Mutations in a minibinder directed at ribosome-recycling factor

The target is ribosome-recycling factor from Caulobacter vibrioides, modelled with this sequence: MAAAEKPVLSRYRDRMDKAVSALKEEFGSLRTGRASASLLDQVMVEAYGSTTPLNAVASVSVPEPRQINVSVWDRGVVVSVEKAIRASGLGLNPVVEGQNLRIPIPPLTEERRRDLQKIAGKYAEQQKIAVRNVRRDANDDLKKAEKDGAIAEDERKKMETEVQKMTDDAIKRIDEALKTKEHEIMQV

The starting design is a helical minibinder of 68 residues: SKLLRVILHSARQNGPDLEEKIKHVVKVIRKYGGGMSEEDAYKTVIESPDASPEQKRVARRLLRRLRQ

A model of the two together, with the target as the first chain:
């Protein structure tokens, strides 16, 4: 007969930390009108008979806050790179200057700014829900462990308090990340 | 792999500093190749049949510097 198991709280902390990390990644992918080399990471170029990432045929830099520069290594690939950027669905209009493409990033409209704020708020709420679900699972597991004799009532209560502290910390980190992102959106 | 062949071919084209291009090649390999170490990425270039002798020479020099 298998022995009753004591829950390992670090596993729940890890799940909560993943929710916070997932939020930060979602915010990093959210277009705010600021130029970033990562904006082009998903752009695929037809070159040398193959579909390849833009980074494999060009160097990408950000010389100014709303400009991306793409320096294509092979002159024969420049047209393919331009075409790929235009077709990417990012709303980008490169200006070709020899083997360099200059890509102006337009500033946000007020309507787009409001949309981004709503999206950021939705992302944060989704991760708060995920954190609260982890708390529920942890507390259920602790009650089962007490019922099964793996931990005493005093230990269950102490561990429930620790789970609540982890939850509050994760929620606070989510709120802080949202406030930072909202401030970033307001300034562009 | 196709990515490695393409990037090494493209890096041979007209252009400036081969060292800077090989550093970029390694950066791209790490990004799209599952996050391998910088050392392993240089070794990948060195061992590639698609790398020119010059590209391998540069990659070995850069790997040596990294290990110091």

The site spans helix, strand and loop elements of the target. The binder's first helix lies against target Tyr48, Thr52, Pro53, Ala56, Val57, Trp73 and Asp74, while its second meets Asp41 and Asn55 and shares Pro53 and Trp73. All structures and binding changes described here are computational predictions, not experimental observations. Each trial mutates the best design so far and is compared with it.

1. The first mutation is glutamine 13 to phenylalanine, in the binder's first helix, where the glutamine rests against target Asp74. The variant is expected to bind about as well as the start and is not kept. The ring reaches target Trp73 as well as Asp74, but binder Ser10 loses contact with target Tyr48, so gain and loss may cancel.

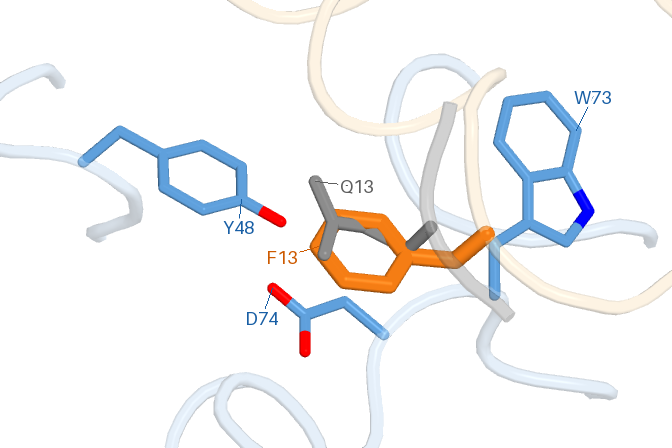
Glutamine 13 to phenylalanine near target Tyr48, Trp73 and Asp74, with the old side chain in gray, the new one in orange and target residues in blue. Throughout, dashed lines are the polar contacts of just the one model drawn; the text goes by what most predictions agree on, which may be fewer bonds.

2. Binder serine 10, nestled among target Tyr48, Val57 and Trp73, is changed to methionine. The result is expected to be a weaker binder and is set aside. No reliable bound arrangement emerges. Although methionine suits nonpolar surroundings, it is probably too long for this space.

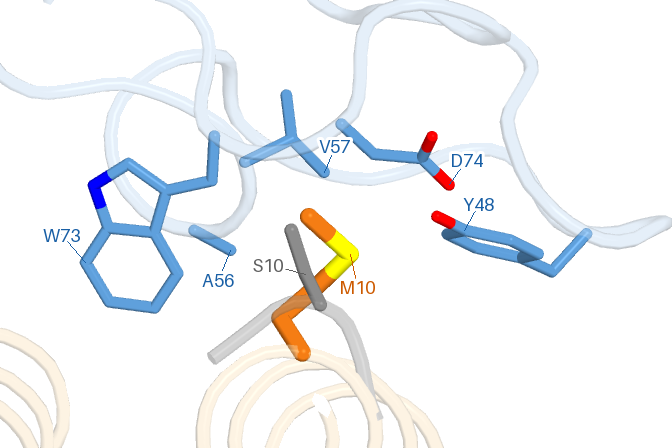
Serine 10 to methionine, with target Tyr48, Val57 and Trp73.

3. Near the start of the first helix, lysine 2 to glutamate reverses the charge of a residue that only grazes target Ser50. This variant is expected to be a stronger binder and becomes the best design so far. Glu2 settles against Ser50, and binder Arg5 gains a hydrogen bond to the backbone of target Tyr48. A negative charge here may steady the helix end and help orient the arginine one turn away.

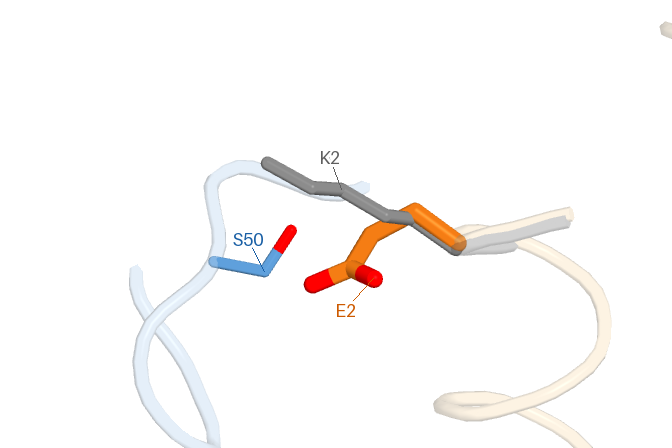
Lysine 2 to glutamate beside target Ser50.

4. Three first-helix mutations come together: isoleucine 7 to alanine, serine 10 to alanine and glutamine 13 to phenylalanine. Ile7 lies against target Ala56 and Trp73, Ser10 against Tyr48, Val57 and Trp73, and Gln13 against Asp74. A stronger binder is expected, and all three are carried forward. Ala10 and Phe13 keep their predecessors' partners, while Ala7 makes only glancing contact. Binder Val28 now meets target Ala56 and binder Tyr32 leans on target Asn55, although Glu2 eases away from target Ser50. Small, helix-favoring alanines may let the binder sit closer, but no single mutation can be credited.

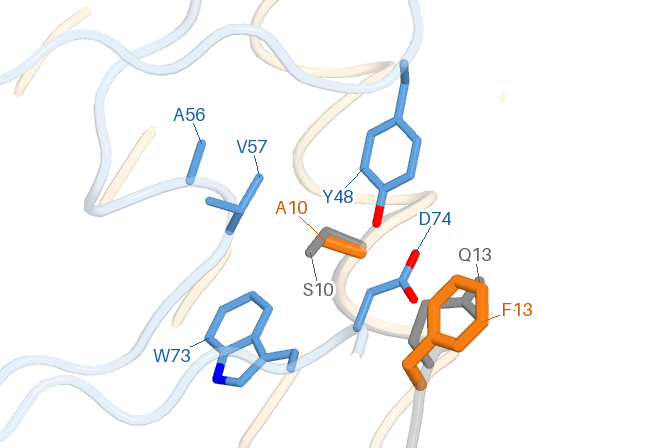
Serine 10 to alanine and glutamine 13 to phenylalanine, with target Tyr48, Val57, Trp73 and Asp74.

5. Valine 6 to phenylalanine enlarges a first-helix residue that sits against target Tyr48 and Thr52. The variant is expected to be a much weaker binder and is dropped. The model cannot place it on the target with confidence, which suggests that the ring overfills a space suited to valine.

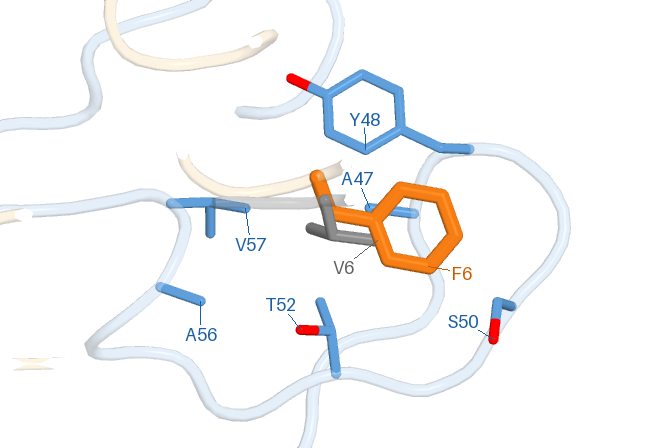
Valine 6 to phenylalanine near target Tyr48, Ser50 and Thr52.

6. In the second helix, lysine 21 to glutamine removes a charge from a side chain that contacts target Trp73. This design is expected to be a stronger binder and takes over as the best so far. Gln21 has no persistent target contact, but binder Phe13 now lies against Trp73. Withdrawing the lysine may allow a more favorable meeting of the two aromatic rings.

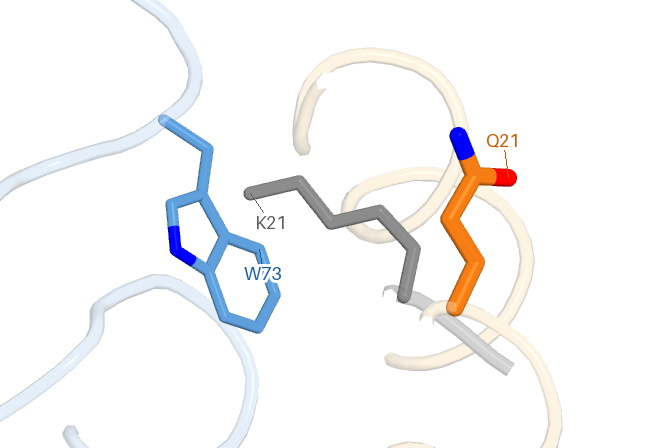
Lysine 21 to glutamine beside target Trp73.

7. Lysine 43 to leucine alters a third-helix residue with no lasting contact with the target. Expected binding is essentially unchanged, and the lysine stays. The leucine makes no steady contact either, consistent with a position outside the interface.

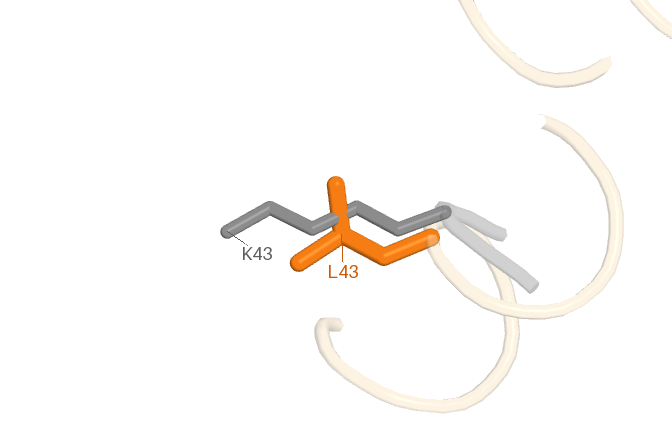
Lysine 43 to leucine, with no target residue close enough to be drawn.

8. This trial combines glutamate 2 to threonine, arginine 5 to aspartate and phenylalanine 13 to glutamine. Glu2 brushes target Ser50, Arg5 bonds to the Tyr48 backbone, and Phe13 touches Trp73 and Asp74. The combination is expected to be a far weaker binder and is discarded. Gln13 keeps both partners, whereas Thr2 and Asp5 hold none. Since glutamine and phenylalanine perform alike in trial 1, suspicion falls on the other two mutations, particularly the aspartate, which cannot donate the arginine's hydrogen bond.

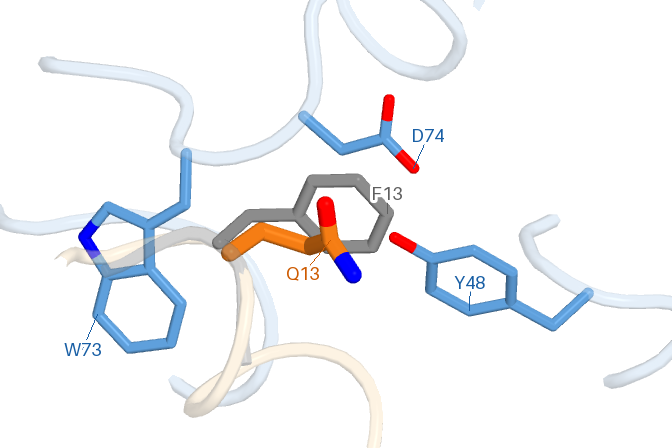
Phenylalanine 13 to glutamine, with target Tyr48, Trp73 and Asp74.

9. Phenylalanine 13 to proline replaces the ring that rests on target Trp73 and Asp74. A much weaker binder is expected, so the phenylalanine remains. Pro13 touches only Asp74, and renewed contact between binder Glu2 and target Ser50 does not compensate. Proline lacks a backbone amide hydrogen and probably distorts the end of the first helix.

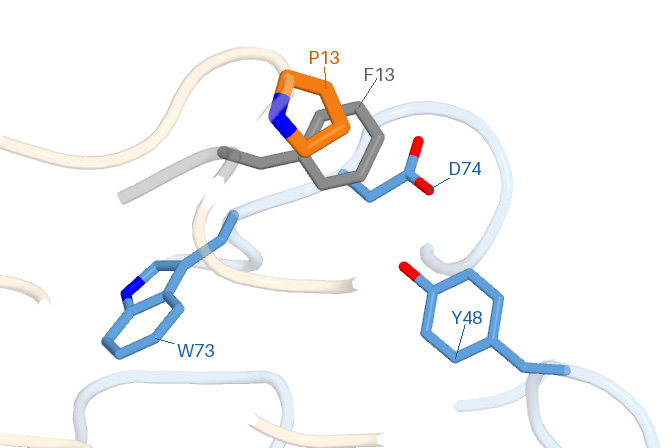
Phenylalanine 13 to proline near target Tyr48, Trp73 and Asp74.

10. In the loop after the first helix, asparagine 14 to serine shortens a residue that touches target Trp73 and hydrogen-bonds to it. The variant is expected to be neither stronger nor weaker to any clear degree, and is not adopted. Serine keeps the contact without the bond, suggesting that this bond contributes little.

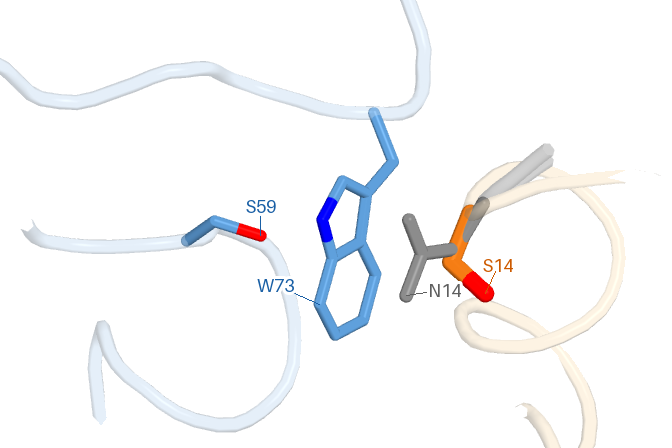
Asparagine 14 to serine, with target Ser59 and Trp73.

11. Glutamate 2 to arginine, arginine 5 to lysine and valine 6 to glutamate are made together. The original residues respectively skim target Ser50, bond to the Tyr48 backbone, and fit against Tyr48 and Thr52. The product is expected to be a much weaker binder and is not retained. Arg2 contacts Ser50 and Glu6 hydrogen-bonds to Ser50 and Thr52, but neither Lys5 nor Glu6 engages Tyr48. The new bonds may not repay that loss and the cost of partly burying a charge.

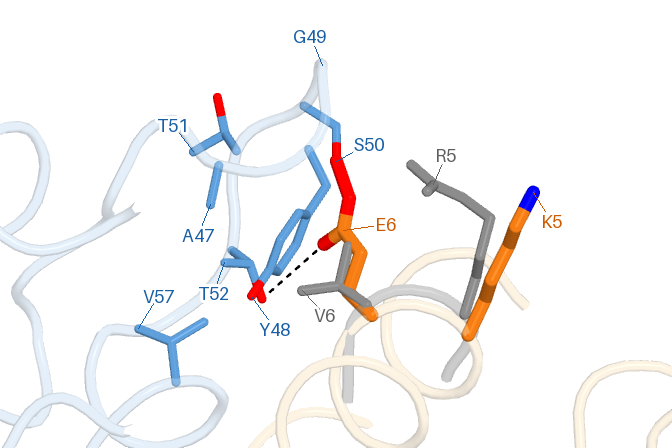
Valine 6 to glutamate and arginine 5 to lysine, with target Tyr48, Ser50 and Thr52.

12. The mutations here are histidine 9 to phenylalanine, asparagine 14 to threonine and lysine 31 to serine. His9 lies on target Tyr48, Asn14 bonds to Trp73, and Lys31, in the second helix, forms a salt bridge with Asp41. Together they are expected to give a far weaker binder, and none is kept. Phe9 and Thr14 still touch their partners, but the hydrogen bond and salt bridge disappear. Binder Ala10 also leaves target Tyr48, and binder Tyr32 lies less snugly on target Asn55. Given trial 10, the salt bridge seems the costlier of the two bonds, though it is not tested alone.

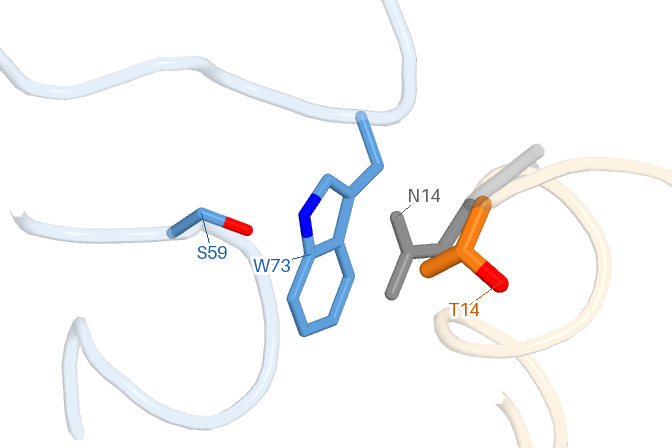
Asparagine 14 to threonine near target Ser59 and Trp73.

13. Glutamate 20 to alanine trims a second-helix residue that has no regular partner on the target. No appreciable change in binding is expected, and the glutamate is left in place. The alanine likewise stays clear of the target, so this side chain appears to matter little.

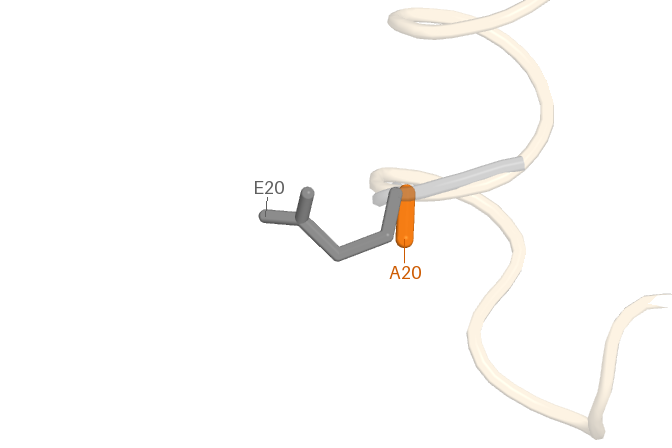
Glutamate 20 to alanine, with no target residue near enough to be shown.

14. Alanine 11 to leucine adds bulk where the first helix only just reaches target Trp73. The variant is expected to be a substantially weaker binder and is dropped. Leucine does make fuller contact with Trp73, so the contacts alone do not explain the loss. It may crowd the tryptophan or the binder's own helices.

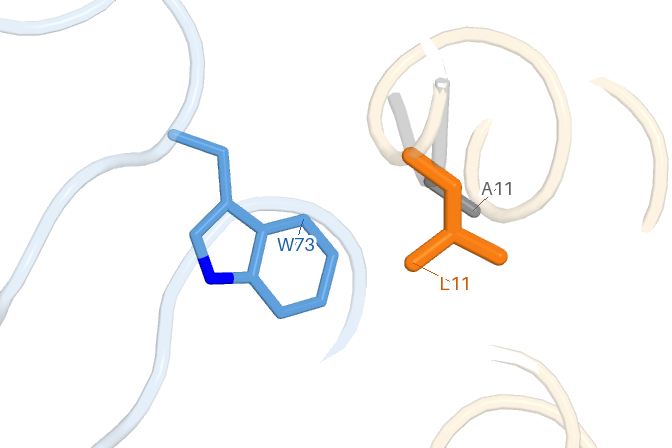
Alanine 11 to leucine beside target Trp73.

15. Arginine 5 to serine accompanies two second-helix mutations, histidine 24 to threonine and tyrosine 32 to leucine. Arg5 bonds to the backbone of target Tyr48, and His24 to that of Asn55 while touching Trp73. Tyr32 rests on target Pro53 and Asn55 and hydrogen-bonds to Asn55 and the Asp41 backbone. A far weaker binder is expected, and the set is discarded. Thr24 keeps Trp73 and Leu32 keeps Pro53, but all these hydrogen bonds vanish. Their combined loss is a likely cause, with each share unknown.

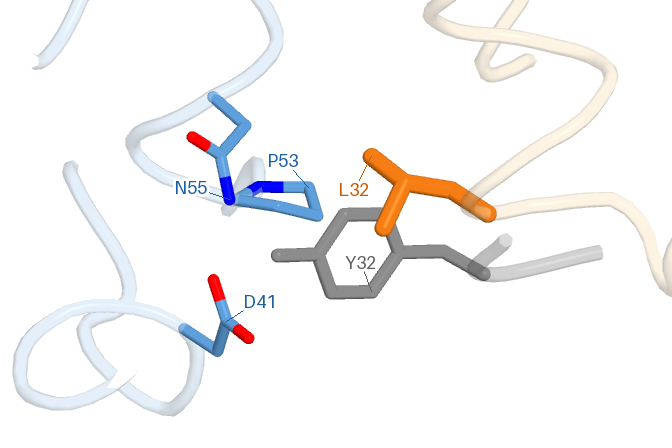
Tyrosine 32 to leucine, with target Asp41, Pro53 and Asn55.

16. Arginine 5 to lysine is joined by phenylalanine 13 to leucine and asparagine 14 to tyrosine. Arg5 and Asn14 hydrogen-bond to target Tyr48 and Trp73 respectively, and Phe13 contacts Trp73 and Asp74. This variant is expected to be a much weaker binder and is not pursued. Leu13 and Tyr14 keep their neighbors, but both bonds are lost, as is the contact of binder Ala10 with target Tyr48. As in trial 11, lysine keeps the charge without the backbone bond, although the bulky tyrosine could also be responsible.

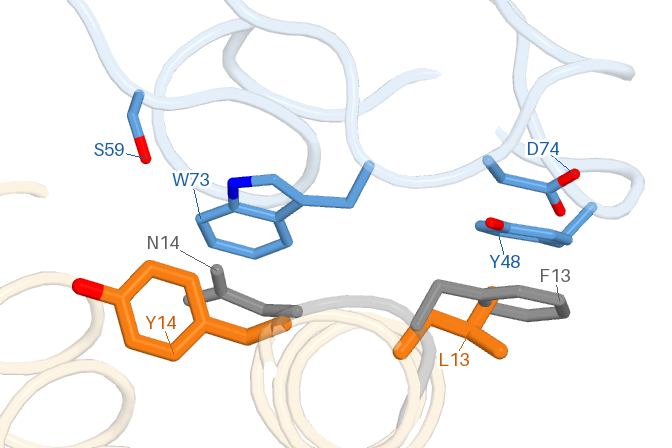
Phenylalanine 13 to leucine and asparagine 14 to tyrosine, with target Tyr48, Trp73 and Asp74.

17. Arginine 5 to leucine, alanine 7 to asparagine and asparagine 14 to serine affect residues that respectively bond to target Tyr48, graze Ala56 and bond to Trp73. The outcome is expected to be a far weaker binder, and the mutations are left behind. No dependable complex is predicted. Because Ser14 is tolerated alone, the likelier causes are the missing arginine and a polar asparagine facing nonpolar Ala56.

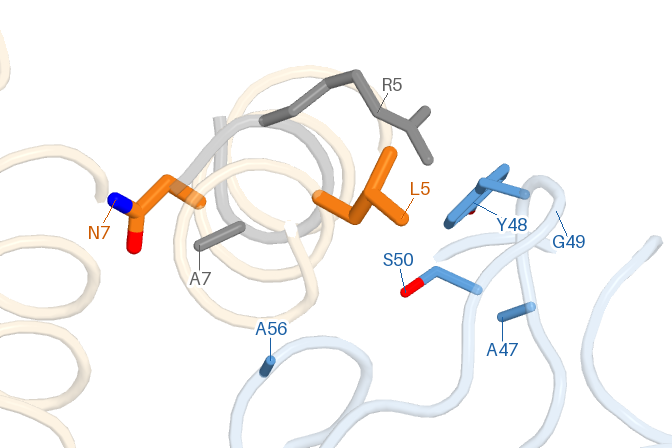
Arginine 5 to leucine and alanine 7 to asparagine, laid onto the earlier design's pose near target Tyr48 and Ala56.

18. Alanine 10 to phenylalanine puts a ring at the position enclosed by target Tyr48, Val57 and Trp73. A much weaker binder is expected, and the alanine stays. As with methionine in trial 2, the model finds no convincing placement, again suggesting room for only a small side chain.

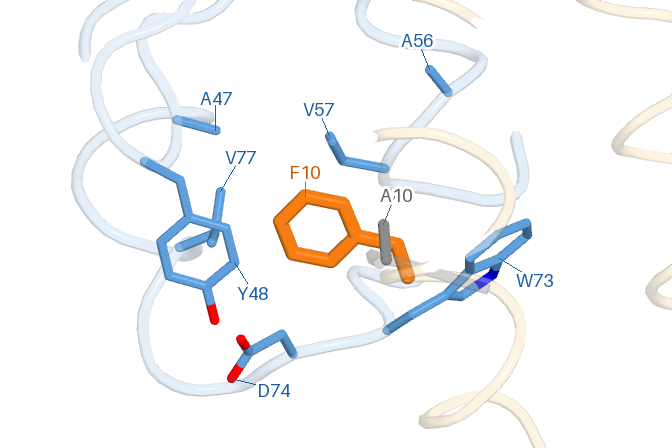
Alanine 10 to phenylalanine among target Tyr48, Val57 and Trp73.

The best design overall comes from trial 6 and carries Glu2, Ala7, Ala10, Phe13 and Gln21. Its interface is predicted with confidence, and it is expected to be a much stronger binder than the start. Its sequence is: SELLRVALHAARFNGPDLEEQIKHVVKVIRKYGGGMSEEDAYKTVIESPDASPEQKRVARRLLRRLRQ

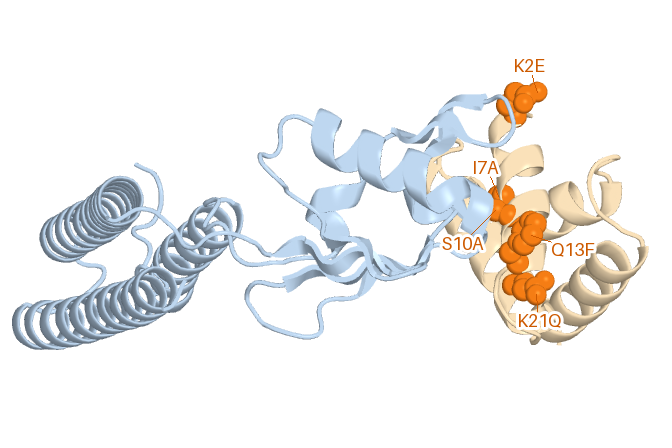
The final complex, with the target in pale blue, the binder in pale orange and side chains that differ from the start as orange spheres.

Against this target, the predictions favor a close-fitting first helix with compact side chains: valine at binder position 6 against target Tyr48 and Thr52, and alanines at 7, 10 and 11. Binder Leu3 covers target Pro53, His9 flanks Tyr48, and Val28 meets Ala56. Around target Trp73, the favored arrangement is phenylalanine at binder position 13, a small polar residue at 14, and glutamine rather than lysine at 21.

The predictions also favor glutamate over lysine at binder position 2 and retention of the polar anchors: Arg5 to the target Tyr48 backbone, His24 to the Asn55 backbone, Lys31 to Asp41, and Tyr32 to Asp41 and Asn55. These anchors are replaced only in combinations, so their individual worth is uncertain. The changes to avoid are added bulk at binder positions 6, 10 and 11, proline at 13, and probably a charge at 6. The substitutions tried at 20 and 43 make little predicted difference.